A lone tryptophan stood out among the mostly polar and charged residues of the site chosen on the target, an SGNH hydrolase-type esterase domain-containing protein from Bacillales. No experiment stands behind the structures or binding outcomes described here; all are predictions.

Target sequence: MPFQSKDRIVFIGDSITDKGRKKDPLKLGTGYVRLLRDYLIAAYPHLSLRIINEGVSGNRVTDLEKRWTLDVLDHRPQWVSISIGINDVWRQLDSPDMEQVYPQRYEEVYARLLEQVREIPGCRPILMEPTVIKEYPESTGNKLLQPYVEAVHRLADRYDAILVPTHKAFLDYLRCDTGHDLTTDGVHMNPLGDMLMASTWLKAVTGASGRL

Starting minibinder, 76 residues: SKLKRKIKDFLLDIMFNYNETIGMLEDAEGDVEDMIKEGGSDELEEILARLEAARGKNEAALAATSAAAEILKKVP

Here is the predicted structure of the unmutated complex.
Amino acid sequence: MPFQSKDRIVFIGDSITDKGRKKDPLKLGTGYVRLLRDYLIAAYPHLSLRIINEGVSGNRVTDLEKRWTLDVLDHRPQWVSISIGINDVWRQLDSPDMEQVYPQRYEEVYARLLEQVREIPGCRPILMEPTVIKEYPESTGNKLLQPYVEAVHRLADRYDAILVPTHKAFLDYLRCDTGHDLTTDGVHMNPLGDMLMASTWLKAVTGASGRL
Amino acid sequence: SKLKRKIKDFLLDIMFNYNETIGMLEDAEGDVEDMIKEGGSDELEEILARLEAARGKNEAALAATSAAAEILKKVP
Repeated sequence: MPFQSKDRIVFIGDSITDKGRKKDPLKLGTGYVRLLRDYLIAAYPHLSLRIINEGVSGNRVTDLEKRWTLDVLDHRPQWVSISIGINDVWRQLDSPDMEQVYPQRYEEVYARLLEQVREIPGCRPILMEPTVIKEYPESTGNKLLQPYVEAVHRLADRYDAILVPTHKAFLDYLRCDTGHDLTTDGVHMNPLGDMLMASTWLKAVTGASGRL
Repeated sequence: SKLKRKIKDFLLDIMFNYNETIGMLEDAEGDVEDMIKEGGSDELEEILARLEAARGKNEAALAATSAAAEILKKVP
């Protein structure tokens, strides 16, 4: 288990991370961040871990850059968990006339964010793959996501980050053909989808040492 | 069928847009609620009420679209 006493863990991302956090009295929302916070407090009550949700609906990686100081750096966290990229692709599909965040720009902006995280003493980044766009592997959205997933892999290697393979976990689940959807609309998680995100995160972050 | 999958994709796209709008409305409502706690006004209360009403209409549209998607599963 890699966490130390009183570690601060900031989760940042889009609507999947946000999931109603601003109306929640605890500011956690009702998605995978809430599941992770509840699990970590119940499993490691003596560590006094602090979980902060900074998800914002609709964000692309360029939106994260605009708020990075206030919503990440100023927390001085020991862990930053980043889930971003769905909207960077979705805007290409639903709003083709707007300025897009293509894979090269996505990686360049993301790298600038991680350079700033490197300046936080003792902070380690956790990079989550973008999940899925539609619950079938050959969707246009999932094809467009592939270079963004690959960029996350390169960034994780470059910055010695923990990679959380949420895209792979979702595709592997879909291939099992269970008859139980993970999303309500092809993107936003139902409770099972939130649980798959949370369990994948726990396995990646604590699984190599989570049997401590 | 190919047509059934096309209709399903349209419905999912519509539902996605409702969900994104609902999320943005929830974020705005939360911010307005915080402003009211710091010093409310009749204007802020009216803004909150209009945002809540807009979210409710989006939630109803989402439910109707979701129901249509469920019915589509029964189509051969």

The binder met the target mainly through its first helix. Each round mutated the baseline, the best binder so far.

## Round 1: positions 13 and 16

For predicted binding, Asp13 to Asn with Phe16 to Ala was beneficial, and the pair entered the baseline. Position 13 exchanged its salt bridge with target Lys134 for a hydrogen bond and left target Trp90. Alanine still touched the target's Trp90 and Asp185, but not Val187 or His188. New packing of binder Glu20 and Met24 against target Trp90 and Ser57, respectively, may have compensated.

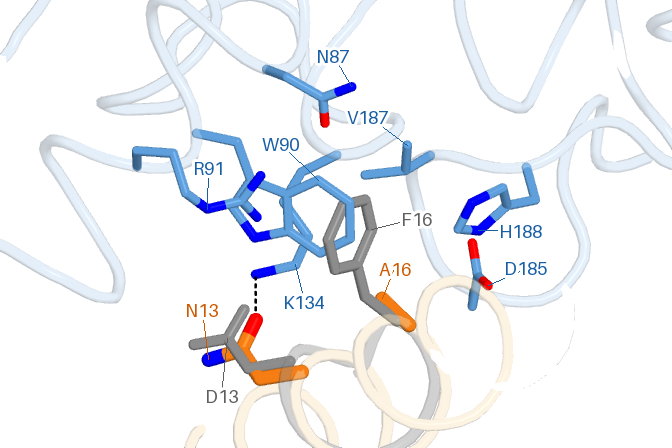
Phe16 to Ala and Asp13 to Asn (old side chains gray, new orange), with target Trp90, Lys134 and Asp185 in blue. Each close-up shows one of several predicted models, with close polar atoms joined by dashes; only those that persist from model to model count as bonds in the text.

## Round 2: positions 20 and 27

Glu20 to Asp with Asp27 to Leu was predicted to be a major setback. The binder could no longer be placed reliably. Its Glu20 had hydrogen-bonded to the target's Ser15, His188 and Gly58 backbone, and its Asp27 to the target's Ser57 backbone. Aspartate may have been too short for the first role, and a leucine side chain cannot form hydrogen bonds.

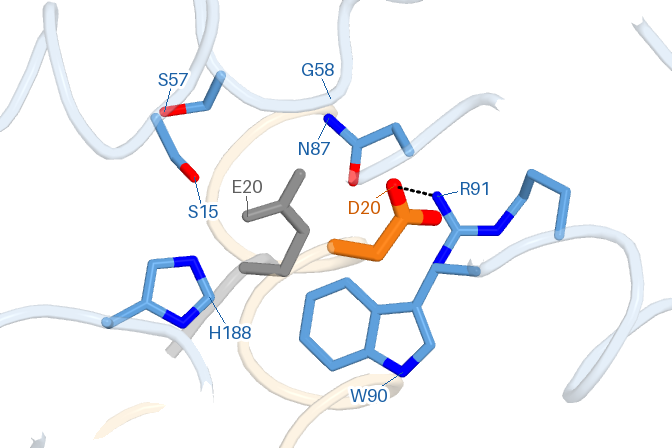
Glu20 to Asp beside target Ser15, Gly58 and His188.

## Round 3: positions 20 and 29

Judged against the baseline, Glu20 to Arg with Glu29 to Gln gave a far looser modelled hold. No dependable binding arrangement emerged. Arginine put a long, positive donor where an acceptor had been, while glutamine removed the charge that had paired with target Lys23.

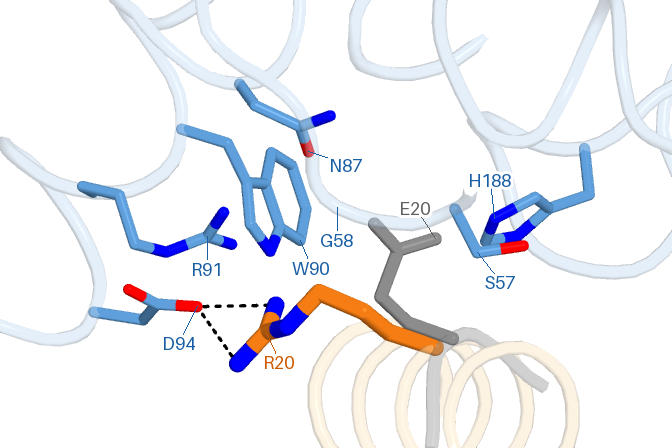
Glu20 to Arg near target Trp90, Arg91 and His188.

## Round 4: positions 26 and 27

Glu26 to Gln with Asp27 to Glu seemed to diminish predicted affinity sharply. Position 26 still rested against target Lys23. The longer Glu27 reached a salt bridge with target Arg21 and touched its Lys22 and Val56, though it remained near the target's negative Asp18. These apparent gains left the loss unexplained.

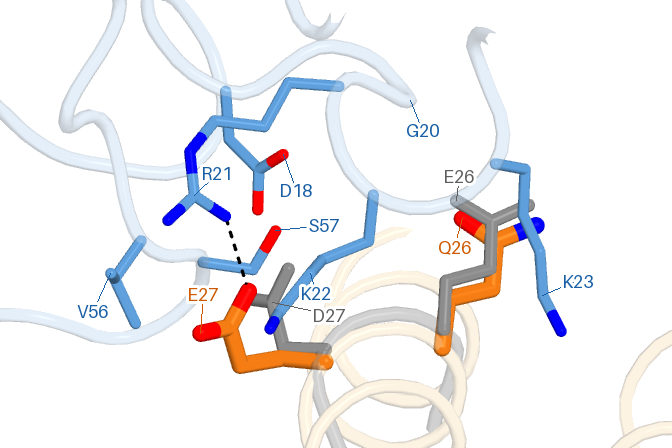
Asp27 to Glu and Glu26 to Gln with target Asp18, Arg21 and Lys23.

## Round 5: positions 20 and 24

As far as computed binding went, Glu20 to Gln with Met24 to Leu was detrimental. Leucine preserved the contact with target Ser57, but glutamine bonded to the target's Asn87 and Arg91 instead of Ser15, Gly58 and His188. Since glutamine matches glutamate in length, the original network probably depended on the carboxylate.

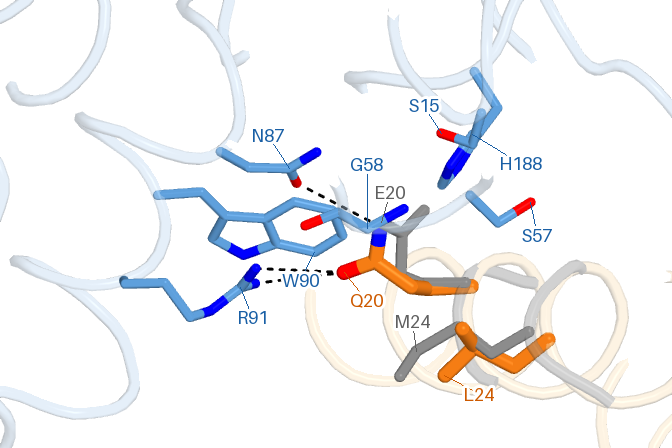
Glu20 to Gln and Met24 to Leu among target Ser57, Asn87 and Arg91.

## Round 6: positions 17 and 26

Asn17 to Gln with Glu26 to Asp was likely a wash for predicted binding, and was not kept. Position 17, previously just grazing target Trp90 and Asp94, hydrogen-bonded to the latter, and position 26 added a salt bridge to target Lys23. Such polar contacts may barely repay the cost of displacing water.

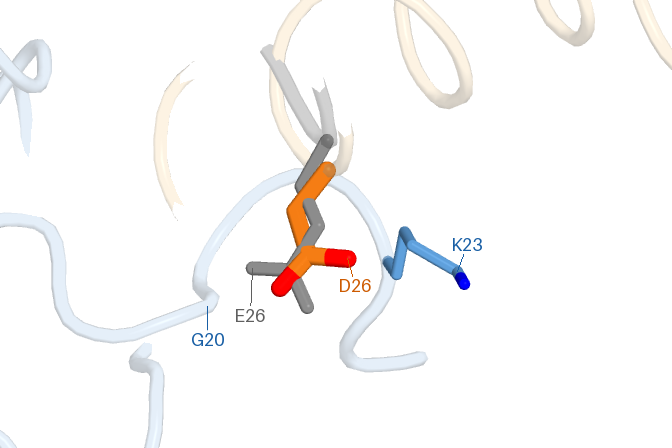
Glu26 to Asp beside target Gly20 and Lys23.

## Round 7: positions 16 and 17

With Ala16 to Phe and Asn17 to Glu, the modelled hold was neither firmer nor looser, so the baseline stood. The restored ring kept target Trp90 and gained Val187 and His188 at the expense of Asp185. Glutamate hydrogen-bonded to target Trp90 but approached the target's acidic Asp94, so attraction and repulsion may have cancelled.

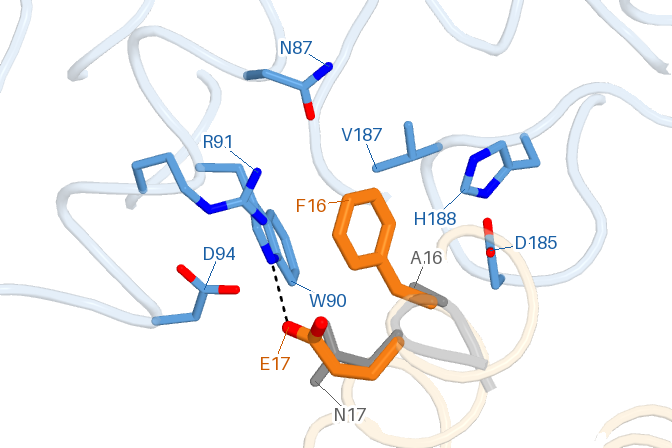
Ala16 to Phe and Asn17 to Glu with target Trp90, Asp94 and Val187.

## Round 8: positions 15 and 20

Met15 to Arg with Glu20 to Tyr appeared to diminish computed affinity greatly. The binder's placement became uncertain. Methionine had only brushed target Thr184 and Asp185, so the likelier cause was a bulky ring replacing the hydrogen-bonded carboxylate at position 20.

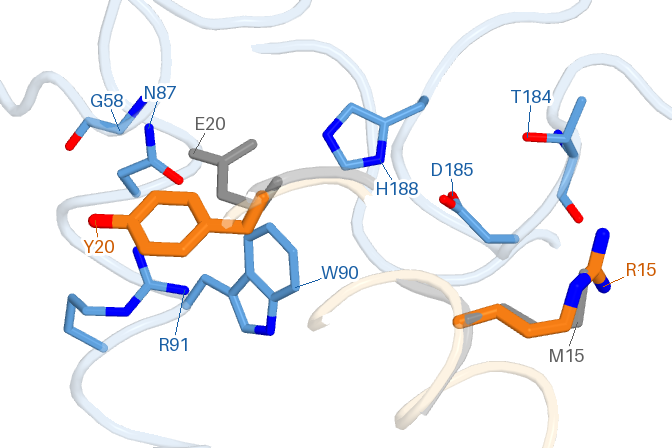
Glu20 to Tyr and Met15 to Arg, superimposed on the baseline's pose, near target Trp90, Asp185 and His188.

## Round 9: positions 20 and 27

For predicted binding, Glu20 to Asp with Asp27 to Ser was highly detrimental. The shortened acid formed a salt bridge with target Arg91 in place of glutamate's hydrogen bonds. Serine left the target's Ser57 backbone and bonded to its Asp18, relieving a repulsion, but apparently could not make up for the lost network.

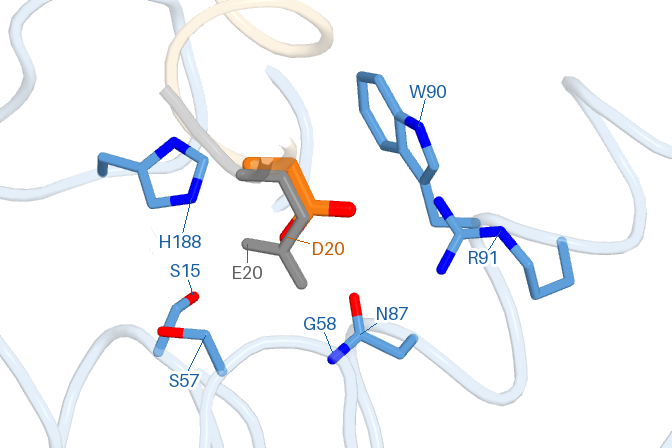
Glu20 to Asp with target Ser15, Arg91 and His188.

## Round 10: positions 16 and 19

Ala16 to Tyr with Asn19 to Lys was a severe predicted setback. No trustworthy complex was obtained. Asparagine had hydrogen-bonded to target Asp185 and lain against target His188, a fit the longer lysine may have spoiled. Phenylalanine had been tolerated at 16, although tyrosine's extra hydroxyl could also have interfered.

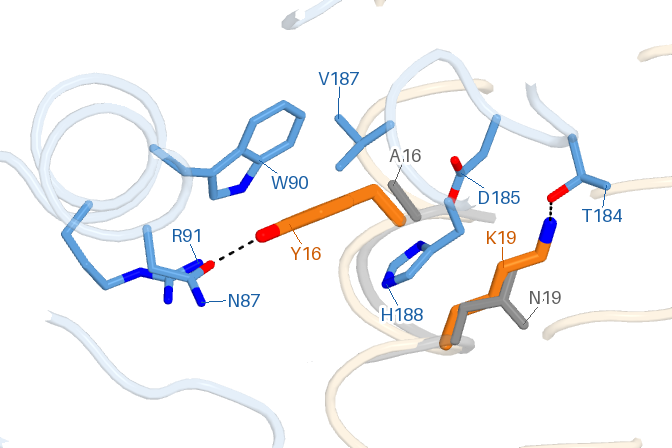
Ala16 to Tyr and Asn19 to Lys near target Trp90, Asp185 and His188.

## Round 11: positions 12 and 55

Relative to the baseline, Leu12 to Gly with Arg55 to Tyr loosened the expected hold. Glycine gave up most of leucine's packing against target Lys134 and Asp185, and may have destabilized the helix. On the second helix, tyrosine removed a positive charge near target Lys23, without net benefit.

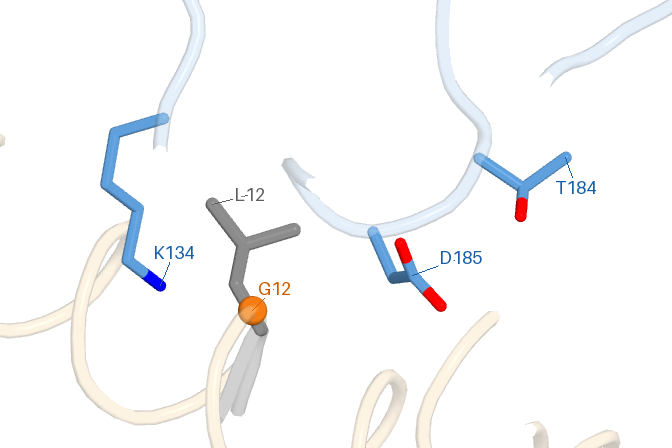
Leu12 to Gly beside target Lys134, Thr184 and Asp185.

## Round 12: positions 12 and 23

Leu12 to Lys with Gly23 to Gln seemed to reduce predicted affinity steeply. Lysine still touched target Asp185 but not the similarly charged Lys134. Where glycine had skimmed target Asp18 and Ser57, glutamine bonded to the target's Ser57 and Ser15 backbone. Its bulk may nevertheless have crowded this close approach.

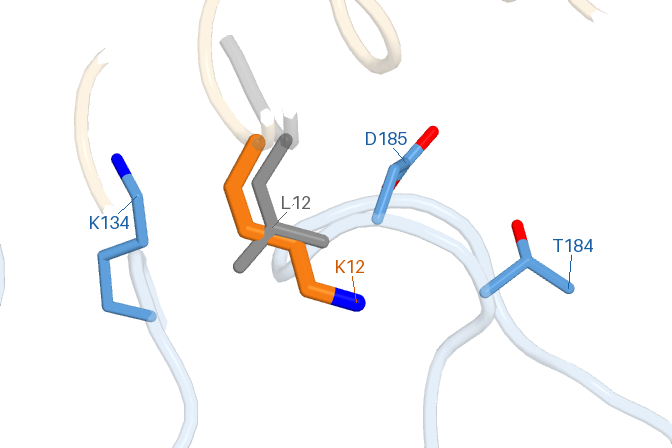
Leu12 to Lys near target Lys134 and Asp185.

## Round 13: positions 12 and 55

In terms of modelled binding, Leu12 to Trp with Arg55 to Tyr was strongly detrimental. Tryptophan extended leucine's contacts to target Glu135 and Gly186, while tyrosine found no lasting partner. Round 11 shared the tyrosine, so the deeper loss pointed to tryptophan, perhaps too large for this position.

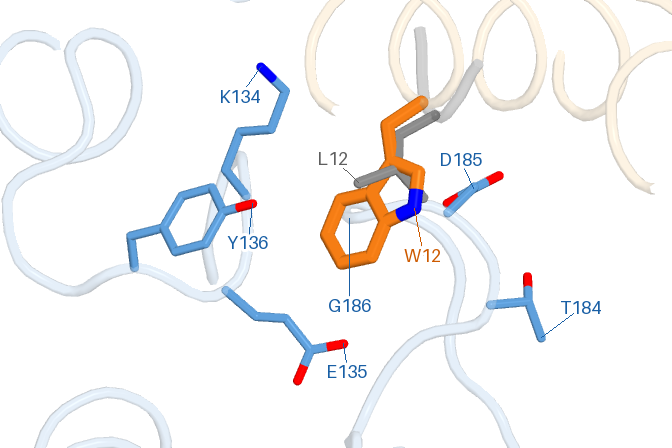
Leu12 to Trp among target Lys134, Glu135, Asp185 and Gly186.

## Round 14: positions 13 and 16

Asn13 to Ser with Ala16 to Ile was predicted to be an improvement, and became the baseline. Serine kept the hydrogen bond to target Lys134 and also touched Trp90. Isoleucine added target Val187 to alanine's contacts, plausibly filling this hydrophobic patch better. Binder Asp9 also engaged target Lys134, including by a salt bridge, as binder Leu12 released it. Neither mutation was tested alone.

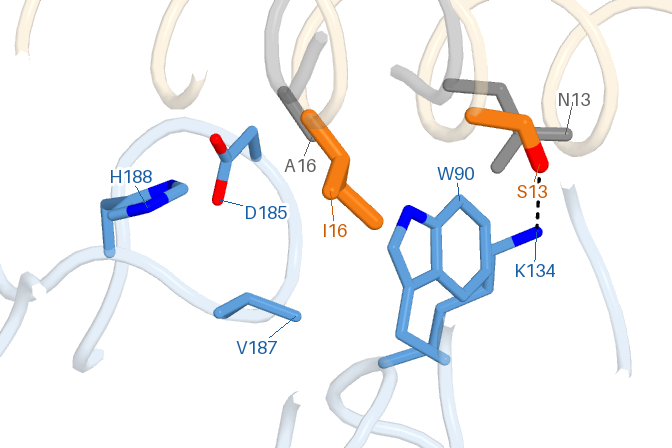
Ala16 to Ile and Asn13 to Ser with target Trp90, Lys134 and Val187.

## Round 15: positions 17 and 23

Against the new baseline, Asn17 to Gln with Gly23 to Ala left the computed hold far looser. Position 17 moved from target Trp90 to Asp94, and alanine scarcely met target Ser15 and Ser57. Binder Glu20, however, lost its hydrogen-bond network and lay near target Arg91 and Asp94. Since the glutamine had been tolerated in round 6, the added methyl was the likelier cause.

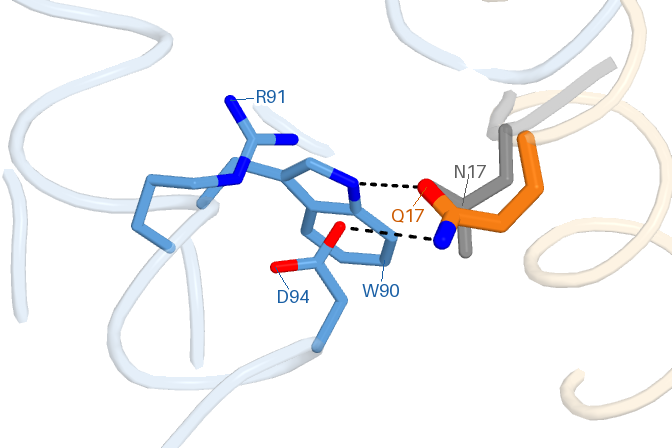
Asn17 to Gln beside target Trp90, Arg91 and Asp94.

## The resulting design

The best design came from round 14. It carried Asp13 to Ser and Phe16 to Ile relative to the start, and was predicted to bind far better, with a confidently modelled interface.

Final sequence: SKLKRKIKDFLLSIMINYNETIGMLEDAEGDVEDMIKEGGSDELEEILARLEAARGKNEAALAATSAAAEILKKVP

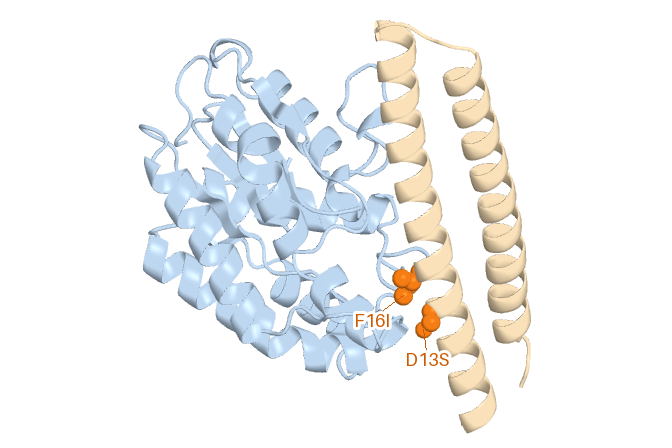
The final complex, with the target pale blue, the binder pale orange, and binder Ser13 and Ile16 as orange spheres.

Above all, the predictions favored glutamate at binder position 20, bonded to the target's Ser15, His188 and Gly58 backbone. Every variant that replaced it fared worse, though each carried a second mutation. Nearby, they favored medium-sized aliphatic side chains: isoleucine at 16 against target Trp90 and Val187, and leucine at 12 against target Asp185. Compact polar residues suited positions 13, 17 and 19, bonding to target Lys134, Trp90 and Asp185, respectively. Acids at 9, 29, 31 and 33 paired with the target's lysines, although their contributions were never isolated.

The predictions also favored retaining the binder's Gly23 and Asp27, and avoiding glycine, lysine or tryptophan at 12, as well as tyrosine at 16 combined with lysine at 19. Extra contacts alone did not promise tighter predicted binding, particularly when the glutamate at 20 lost its partners.